# Tuning a minibinder against a cyanobacterial YlxR protein

The target is a YlxR domain-containing protein from Cyanophyceae: MTPPRQRTTQKHKMPPGTRRCLSCRTLAPREQFWRVVRLFPSHQVVLDQGMGRSAYLCPRRECLQQAQQKNRLGKVLKTPIPPEIYATLWARITIPDPVPDTHLPNAQSDPQYRESGGHG

The starting design is a 64-residue minibinder: PSRAFLRFVYEEVDLYYKTGYNPEDDVLRWAREVARQAGNPELLRAVERRDFRRMERLLKELLQ

The predicted pose of the binder on its target:
């Protein structure tokens, strides 16, 4: 027989091994997402591995942008998100590498970051 | 189980019970580990039944 008072499990149930993107709410196997972890017990925020409260994001620009703009990671993880976490995730999204492996890694302050190109 | 781990699992069970934020299977896995380390058959049964209210209560008692 089903439990007589299924108050919480029906409300939030997800299939085992399934995660939901923090931004678009797509359900998929956990392997399809980036994982952001607030480590137990330090509360350090790391990517991919570790034990702790976690949030999941599709590895897509739209989902990362929305999560960052609305501070969804910080709200869910209940901790400030270090900027290097976002920098690392943005680097994973096929953003052109602004610093080739030249001898001067920051040659001219002209990264490819601003490529509106402009006609004018 | 360490008090830090107990508190962590308690907080994650409580958060899941109230909001559903963390994935259920992670929360269940952590609570099962507490039950194993503490030798607590009541907590293990609550985990098997996905009874988060009882899990929260039992974890709170263990923290006391």
């Amino acid at each position: 027989m089903t439990p007589p008072r299924q108050r919480t499990t029906q409300k939030h149930k997800m299939p085992p091994g399934t995660r939901r993107c923090l931004s678009c709410r797509t359900l998929a196997p956990r392997e399809q997402f980036w994982r952001v972890v607030r480590l137990f017990p330090s509360h350090q925020v790391v990517l991919d591995q570790g034990m702790g409260r976690s949030a999941y994001l599709c590895p897509r620009r739209e989902c990362l942008q929305q999560a960052q703009q609305k501070n969804r990671l910080g709200k869910v993880l209940k901790t400030p998100i270090p900027p290097e976490i976002y920098a690392t995730l943005w680097a994973r999204i096929t953003i052109p590498d602004p610093v080739p492996d030249t001898h001067l890694p920051n040659a001219q302050s002209d990264p490819q970051y601003r490529e509106s190109g402009g006609h004018g | 189980p360490s008090r830090a781990f107990l508190r962590f699992v308690y907080e994650e069970v409580d958060l899941y019970y109230k909001t559903g934020y963390n994935p259920e299977d992670d929360v269940l896995r952590w609570a099962r580990e507490v039950a194993r380390q503490a030798g607590n058959p009541e907590l293990l049964r609550a985990v098997e039944r996905r009874d988060f209210r009882r899990m929260e209560r039992l974890l709170k008692e263990l923290l006391q």

The site mixes greasy and positively charged surfaces. The binder's first helix lies across the target's Phe40, Met51, Gly52 and Arg53. The following loop reaches target Tyr56 and Val76, and acidic residues on helix 2 pair with target Arg19.

All structures and binding effects here come from computation rather than experiment. Each candidate is built on, and compared with, the best design so far, called the reference.

## 1. P23S

Problem: The binder's loop residue Pro23 rests against target Arg19 and Tyr56. What happens with serine?

Solution: Predicted affinity rises, and P23S enters the reference. Serine only grazes those two residues, so contacts do not explain the gain. Removing proline's ring may let the loop settle more comfortably.

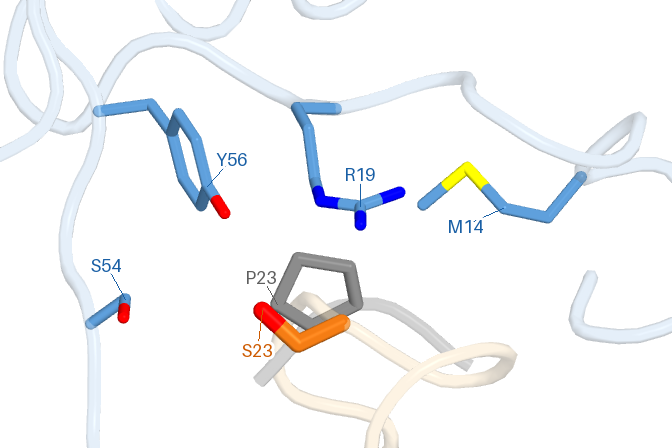
P23S, with the old side chain in gray, the new one in orange, and target Met14, Arg19, Ser54 and Tyr56 in blue. Here and below, any dashes link polar atoms that lie close in one sampled model; the description keeps to bonds found in a majority of the models.

## 2. Y16K and R53T

Problem: Neither Tyr16 on helix 1 nor the binder's own Arg53 on helix 4 consistently touches the target in this reference. Can they become lysine and threonine?

Solution: The candidate ranks far lower and has no reliable binding pose. Either residue might support the binder's fold, but their effects cannot be separated.

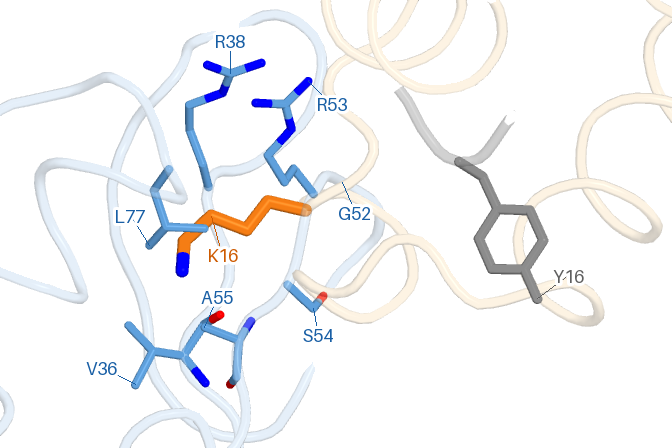
Y16K overlaid on the reference pose, with target residues including Arg38, Arg53 and Leu77.

## 3. F8W

Problem: Phe8 on helix 1 sits against the target's Phe40 and Gly52. How does a larger aromatic fare?

Solution: Predicted affinity falls sharply. Tryptophan keeps both contacts and adds target Met51, while binder Tyr21 meets target Arg53. However, binder Arg53 now lies near the target's Arg7. Extra bulk or that repulsion may outweigh the added packing.

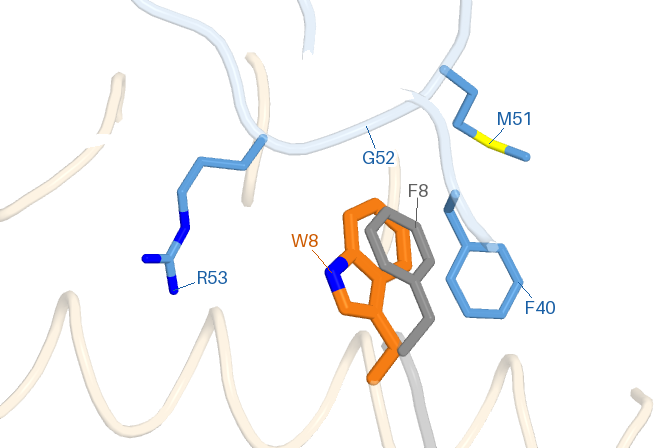
F8W beside target Phe40, Met51, Gly52 and Arg53.

## 4. F5L

Problem: Phe5, also on helix 1, touches target Phe40 and Met51. Does swapping its ring for leucine matter?

Solution: The mutation is predicted to be neutral and is not kept. Leucine holds only the Phe40 contact, while binder Tyr21 gains a hydrogen bond to the target's Ser54 backbone. The ring seems dispensable here.

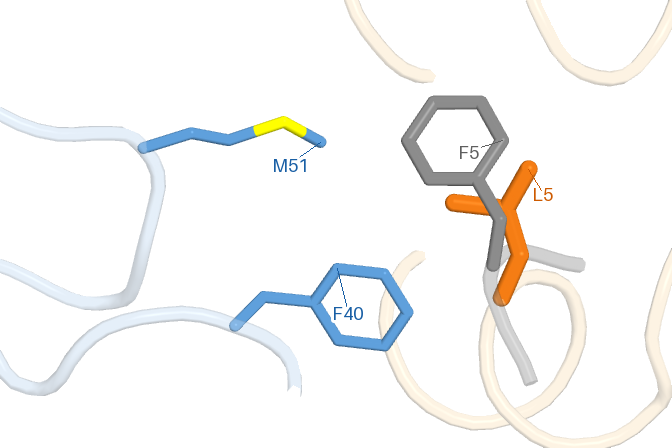
F5L beside target Phe40 and Met51.

## 5. A4G and E11H

Problem: On helix 1, Ala4 nestles against target Phe40, and Glu11 brushes target Arg53. What do glycine and histidine do together?

Solution: The pair is expected to reduce affinity greatly, and no dependable pose emerges. Glycine removes a packing methyl group and tends to loosen helices, a plausible cause, though histidine may contribute.

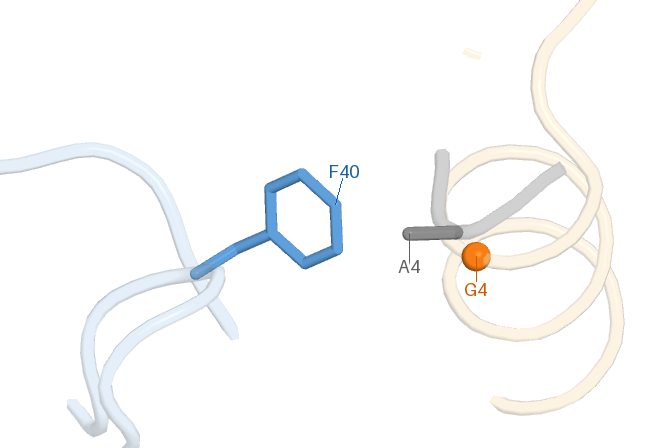
A4G beside target Phe40.

## 6. A4Y

Problem: Binder Ala4 offers target Phe40 a methyl group. What if it offers a tyrosine ring?

Solution: This is predicted to be highly damaging. The binder can no longer be placed with confidence, perhaps because the ring does not fit where alanine does.

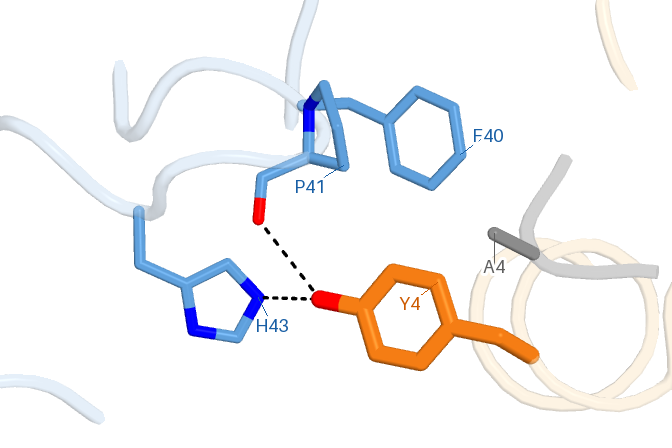
A4Y near target Phe40, Pro41 and His43.

## 7. N22F

Problem: Asn22 in the binder's loop contacts target Arg19 and Arg20, hydrogen bonding to the latter's backbone. How does phenylalanine compare?

Solution: It ranks lower. The binder shifts, and the ring lands against target Arg53, Ser54 and Val76. Phenylalanine cannot supply asparagine's side-chain hydrogen bond, and the new packing apparently fails to compensate.

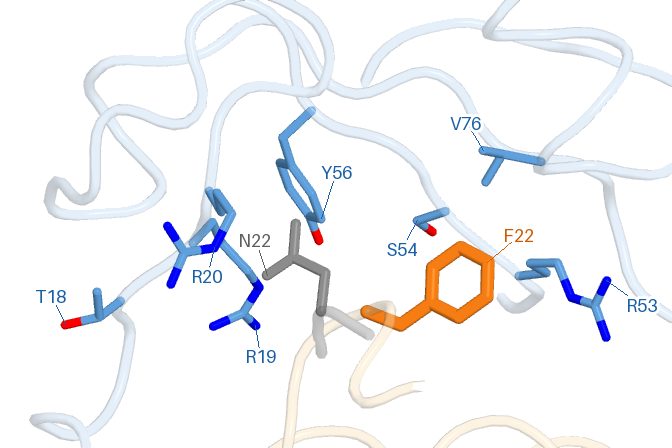
N22F among target residues including Arg19, Arg20, Arg53, Ser54 and Val76.

## 8. Y21L

Problem: Tyr21 in the same loop leans on target Val76. Can leucine take its place?

Solution: Predicted affinity drops steeply, with no convincing pose left. Leucine is a reasonable partner for valine, so the result suggests that tyrosine's flat ring, reach or hydroxyl supplies something beyond greasiness.

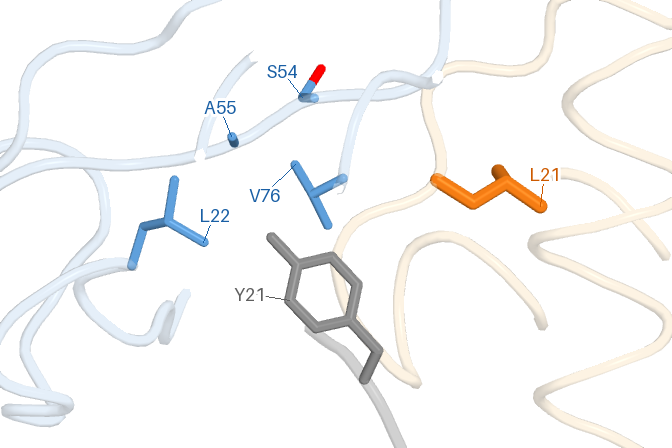
Y21L overlaid on the reference pose, near target Leu22, Ser54, Ala55 and Val76.

## 9. N22Q and W30Y

Problem: Binder Asn22 contacts target Arg19 and Arg20, while Trp30 on helix 2 covers target Met51 and Gly52. What follows from glutamine and tyrosine?

Solution: Together they are predicted to be deleterious. Glutamine keeps the hydrogen bond to Arg20's backbone but loses Arg19, and tyrosine keeps Met51 but loses Gly52. Either loss of packing could be responsible.

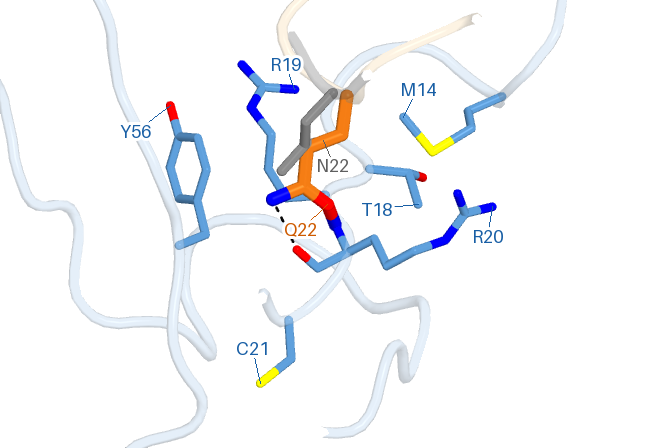
N22Q near target residues including Arg19, Arg20 and Tyr56.

## 10. F5M and L15I

Problem: On helix 1, Phe5 meets target Phe40 and Met51, and Leu15 now only skims target Arg53. How do methionine and isoleucine perform?

Solution: The candidate ranks lower, although the contacts are essentially unchanged and offer no explanation. Isoleucine's branching near the backbone suits helices less well, but neither mutation is tested alone.

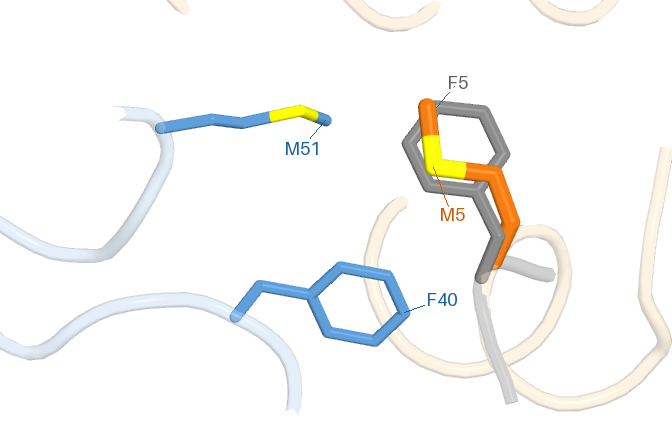
F5M beside target Phe40 and Met51.

## 11. A4Y and E24D

Problem: Binder Ala4 touches target Phe40, while Glu24 on helix 2 has no stable target partner. What comes of combining tyrosine at 4 with aspartate at 24?

Solution: Predicted affinity falls heavily, and the pose is uncertain. A4Y does this by itself in candidate 6, so we learn little about E24D except that it provides no rescue.

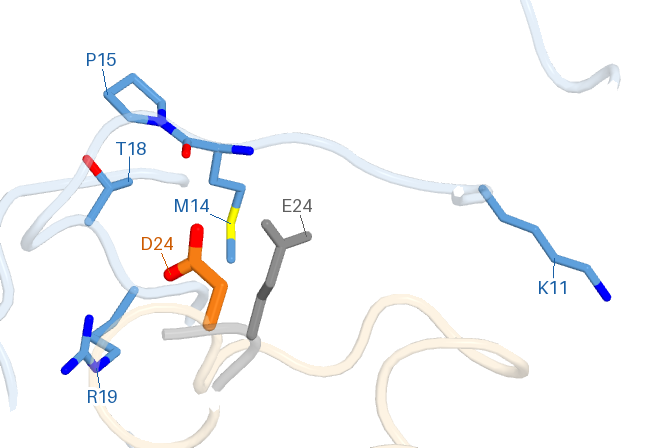
E24D near target residues including Lys11, Met14 and Arg19.

## 12. L15F

Problem: Binder Leu15 makes glancing contact with target Arg53. What does phenylalanine change?

Solution: It is expected to enhance affinity greatly, and L15F joins P23S in the reference. The ring presses against target Arg53 and Val76. Binder Tyr21 gains packing with target Arg20 and Leu22 and a hydrogen bond to Arg20's backbone, while binder Phe5 loses target Met51. An aromatic face suits both arginine's flat, charged end and valine's methyl groups, and probably fills space that leucine leaves open.

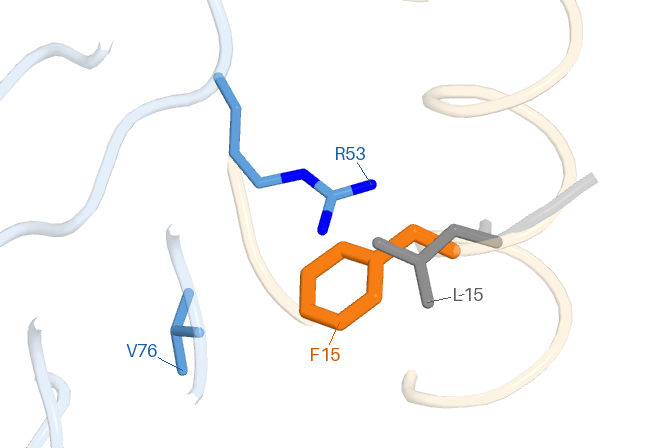
L15F beside target Arg53 and Val76.

## 13. E24L

Problem: In this reference, binder Glu24 lies against target Met14. How does leucine fare beside that methionine?

Solution: Predicted affinity falls. Leucine makes only faint contact with target His12 and Met14, suggesting that a hydrophobic side chain here also needs a suitable shape.

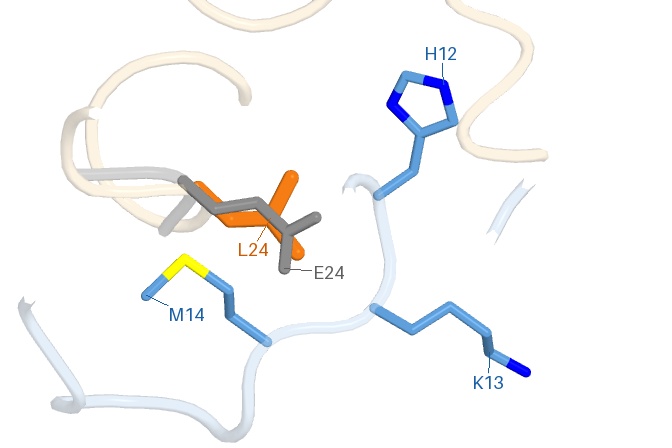
E24L near target His12, Lys13 and Met14.

## 14. E12D

Problem: Glu12 on helix 1 lies along target Arg53 and forms a salt bridge with it. Is aspartate interchangeable?

Solution: The swap is predicted to be strongly deleterious. Aspartate hardly reaches the arginine, and the bridge disappears. Binder Tyr21 also loses contacts with target Arg20, Ala55 and Tyr56. Since the charge is unchanged, glutamate's extra length is the likely difference.

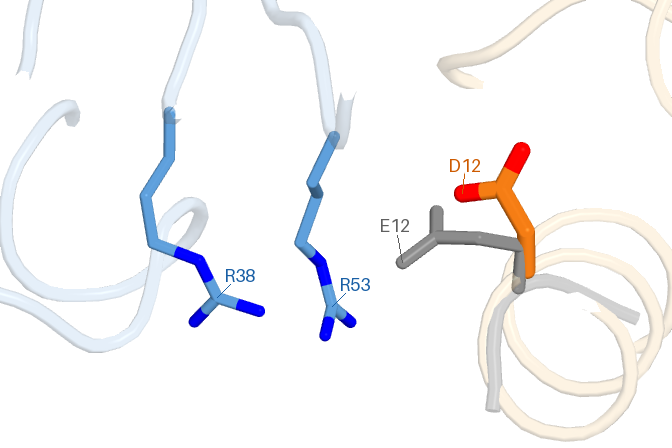
E12D near target Arg38 and Arg53.

## 15. N22G and E24P

Problem: Binder Asn22 now hydrogen bonds to the target's Ser54 backbone, and Glu24 touches target Met14. What happens with glycine and proline?

Solution: The pair is predicted to be beneficial, and both enter the reference. Gly22 lightly brushes target Arg19, Ser54 and Tyr56, while Pro24 fits against target Met14 and Arg19. Binder Tyr21 trades its hydrogen bond to target Arg20 for bonds to target Arg25 and the Leu22 backbone. The binder's Tyr17 backbone bonds to target His12, while its Ala4 and Phe5 leave target Phe40.

Glycine may ease the turn and proline may steady the start of helix 2, but neither can be credited alone.

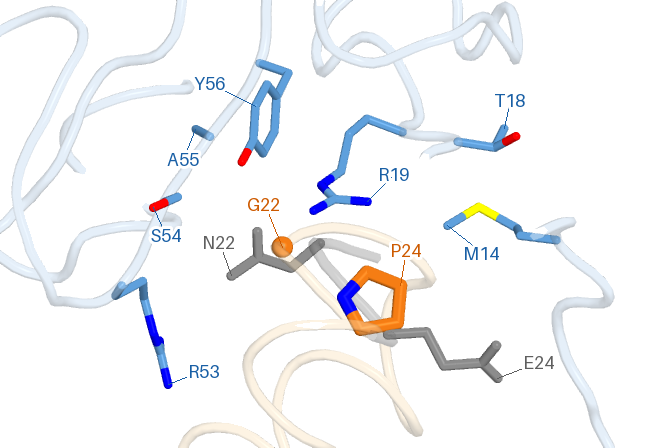
N22G and E24P among target residues including Met14, Arg19, Ser54 and Tyr56.

## 16. E11S

Problem: Binder Glu11 now hydrogen bonds through its backbone to target Arg53. What difference does serine make?

Solution: It is predicted to be tolerated, with no clear gain, so the reference stands. Serine preserves the backbone bond and adds its own to that arginine. Elsewhere, packing is gained at target Phe40 and Arg25 and lost at Pro16, changes that may balance out.

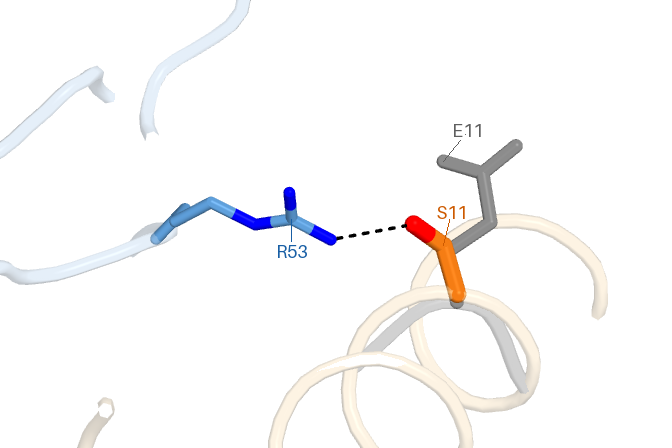
E11S beside target Arg53.

## 17. S23E

Problem: Binder Ser23 now hydrogen bonds to target Tyr56, with target arginines nearby. What does glutamate do here?

Solution: The candidate ranks much lower. Yet glutamate forms salt bridges with target Arg19 and Arg35 and hydrogen bonds with Ser54 and Tyr56. Meanwhile, binder Tyr16 and Asp25 lose packing against target His12 and Pro16, respectively. Accommodating a larger, charged group may cost more than its bonds repay.

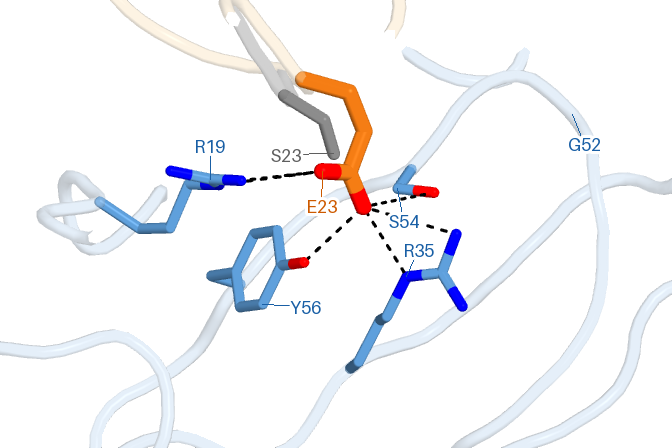
S23E among target Arg19, Arg35, Gly52, Ser54 and Tyr56.

## 18. E11Y

Problem: Binder Glu11 has its backbone bond to target Arg53. How does tyrosine fare in its place?

Solution: Predicted affinity holds about level, and the mutation is not adopted. The backbone bond persists, which probably explains why side chains as different as serine and tyrosine are accepted.

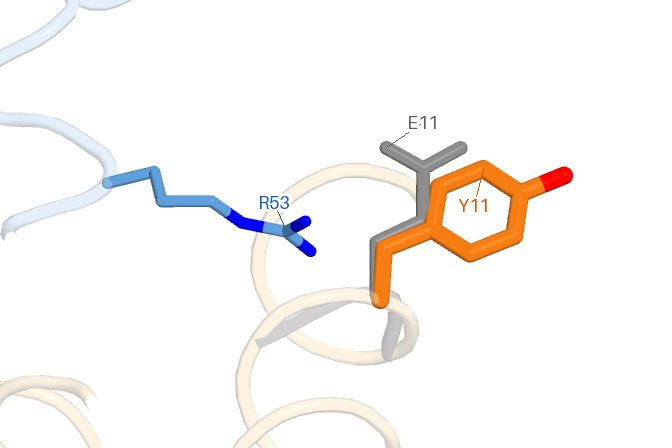
E11Y beside target Arg53.

## 19. Y16W and Y21K

Problem: Binder Tyr16 now rests on target His12 and Met14 and hydrogen bonds to the His12 backbone. Binder Tyr21 lies against target Arg20 and Leu22, bonding to the Leu22 backbone, Arg25 and Arg72. What do tryptophan and lysine bring?

Solution: They are expected to reduce affinity. Trp16 keeps the packing without the hydrogen bond, and Lys21 only grazes target Arg25 and Val76. The binder shifts, regaining Ala4 and Phe5 contacts with target Phe40 but losing others. Lysine probably sits poorly among arginines, though either mutation could contribute.

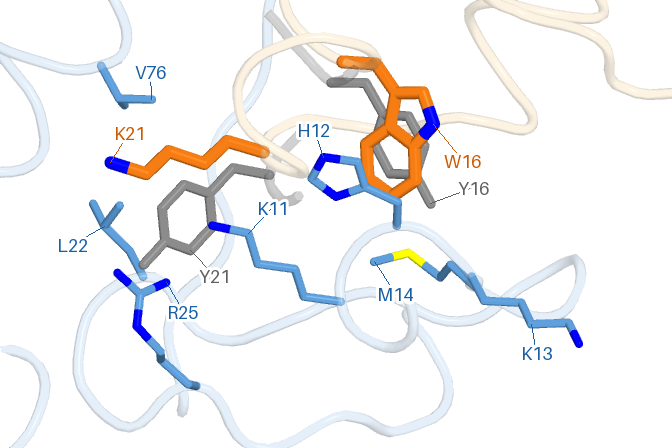
Y21K and Y16W near target residues including His12, Met14, Leu22, Arg25 and Val76.

## The final design

The best design is candidate 15, carrying L15F, N22G, P23S and E24P. It ranks far higher than the start and has a confidently predicted interface.

Its sequence is: PSRAFLRFVYEEVDFYYKTGYGSPDDVLRWAREVARQAGNPELLRAVERRDFRRMERLLKELLQ

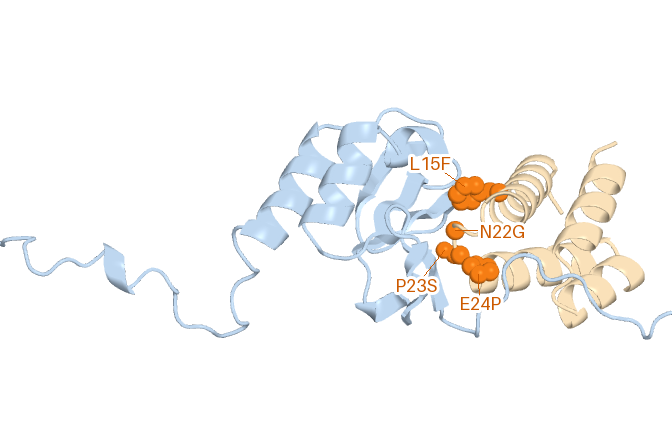
The final complex, with the target in pale blue, the binder in pale orange and the mutated side chains as orange spheres.

## What this target wants

The predictions favor a binder that holds target Arg53 with a full-length glutamate at position 12 and a phenylalanine at 15, which also reaches target Val76. Binder Phe8 and Trp30 cover the greasy patch around target Phe40 and Met51. Position 11 works through its backbone and accepts varied side chains, and position 5 tolerates leucine.

In the binder's loop, the predictions favor tyrosine at 21 for packing and hydrogen bonding, then a compact Gly22, Ser23 and Pro24 leading into helix 2. Binder Tyr16 engages target His12 and Met14, and binder Asp25 forms a salt bridge with target Arg19, though neither role is tested in isolation.

They disfavor extra bulk at binder positions 4, 8 and 22, a shorter acid at 12, glutamate at 23, and leucine at 21 or 24. Added contacts alone are a poor guide, since even new salt bridges can accompany a large fall in predicted affinity.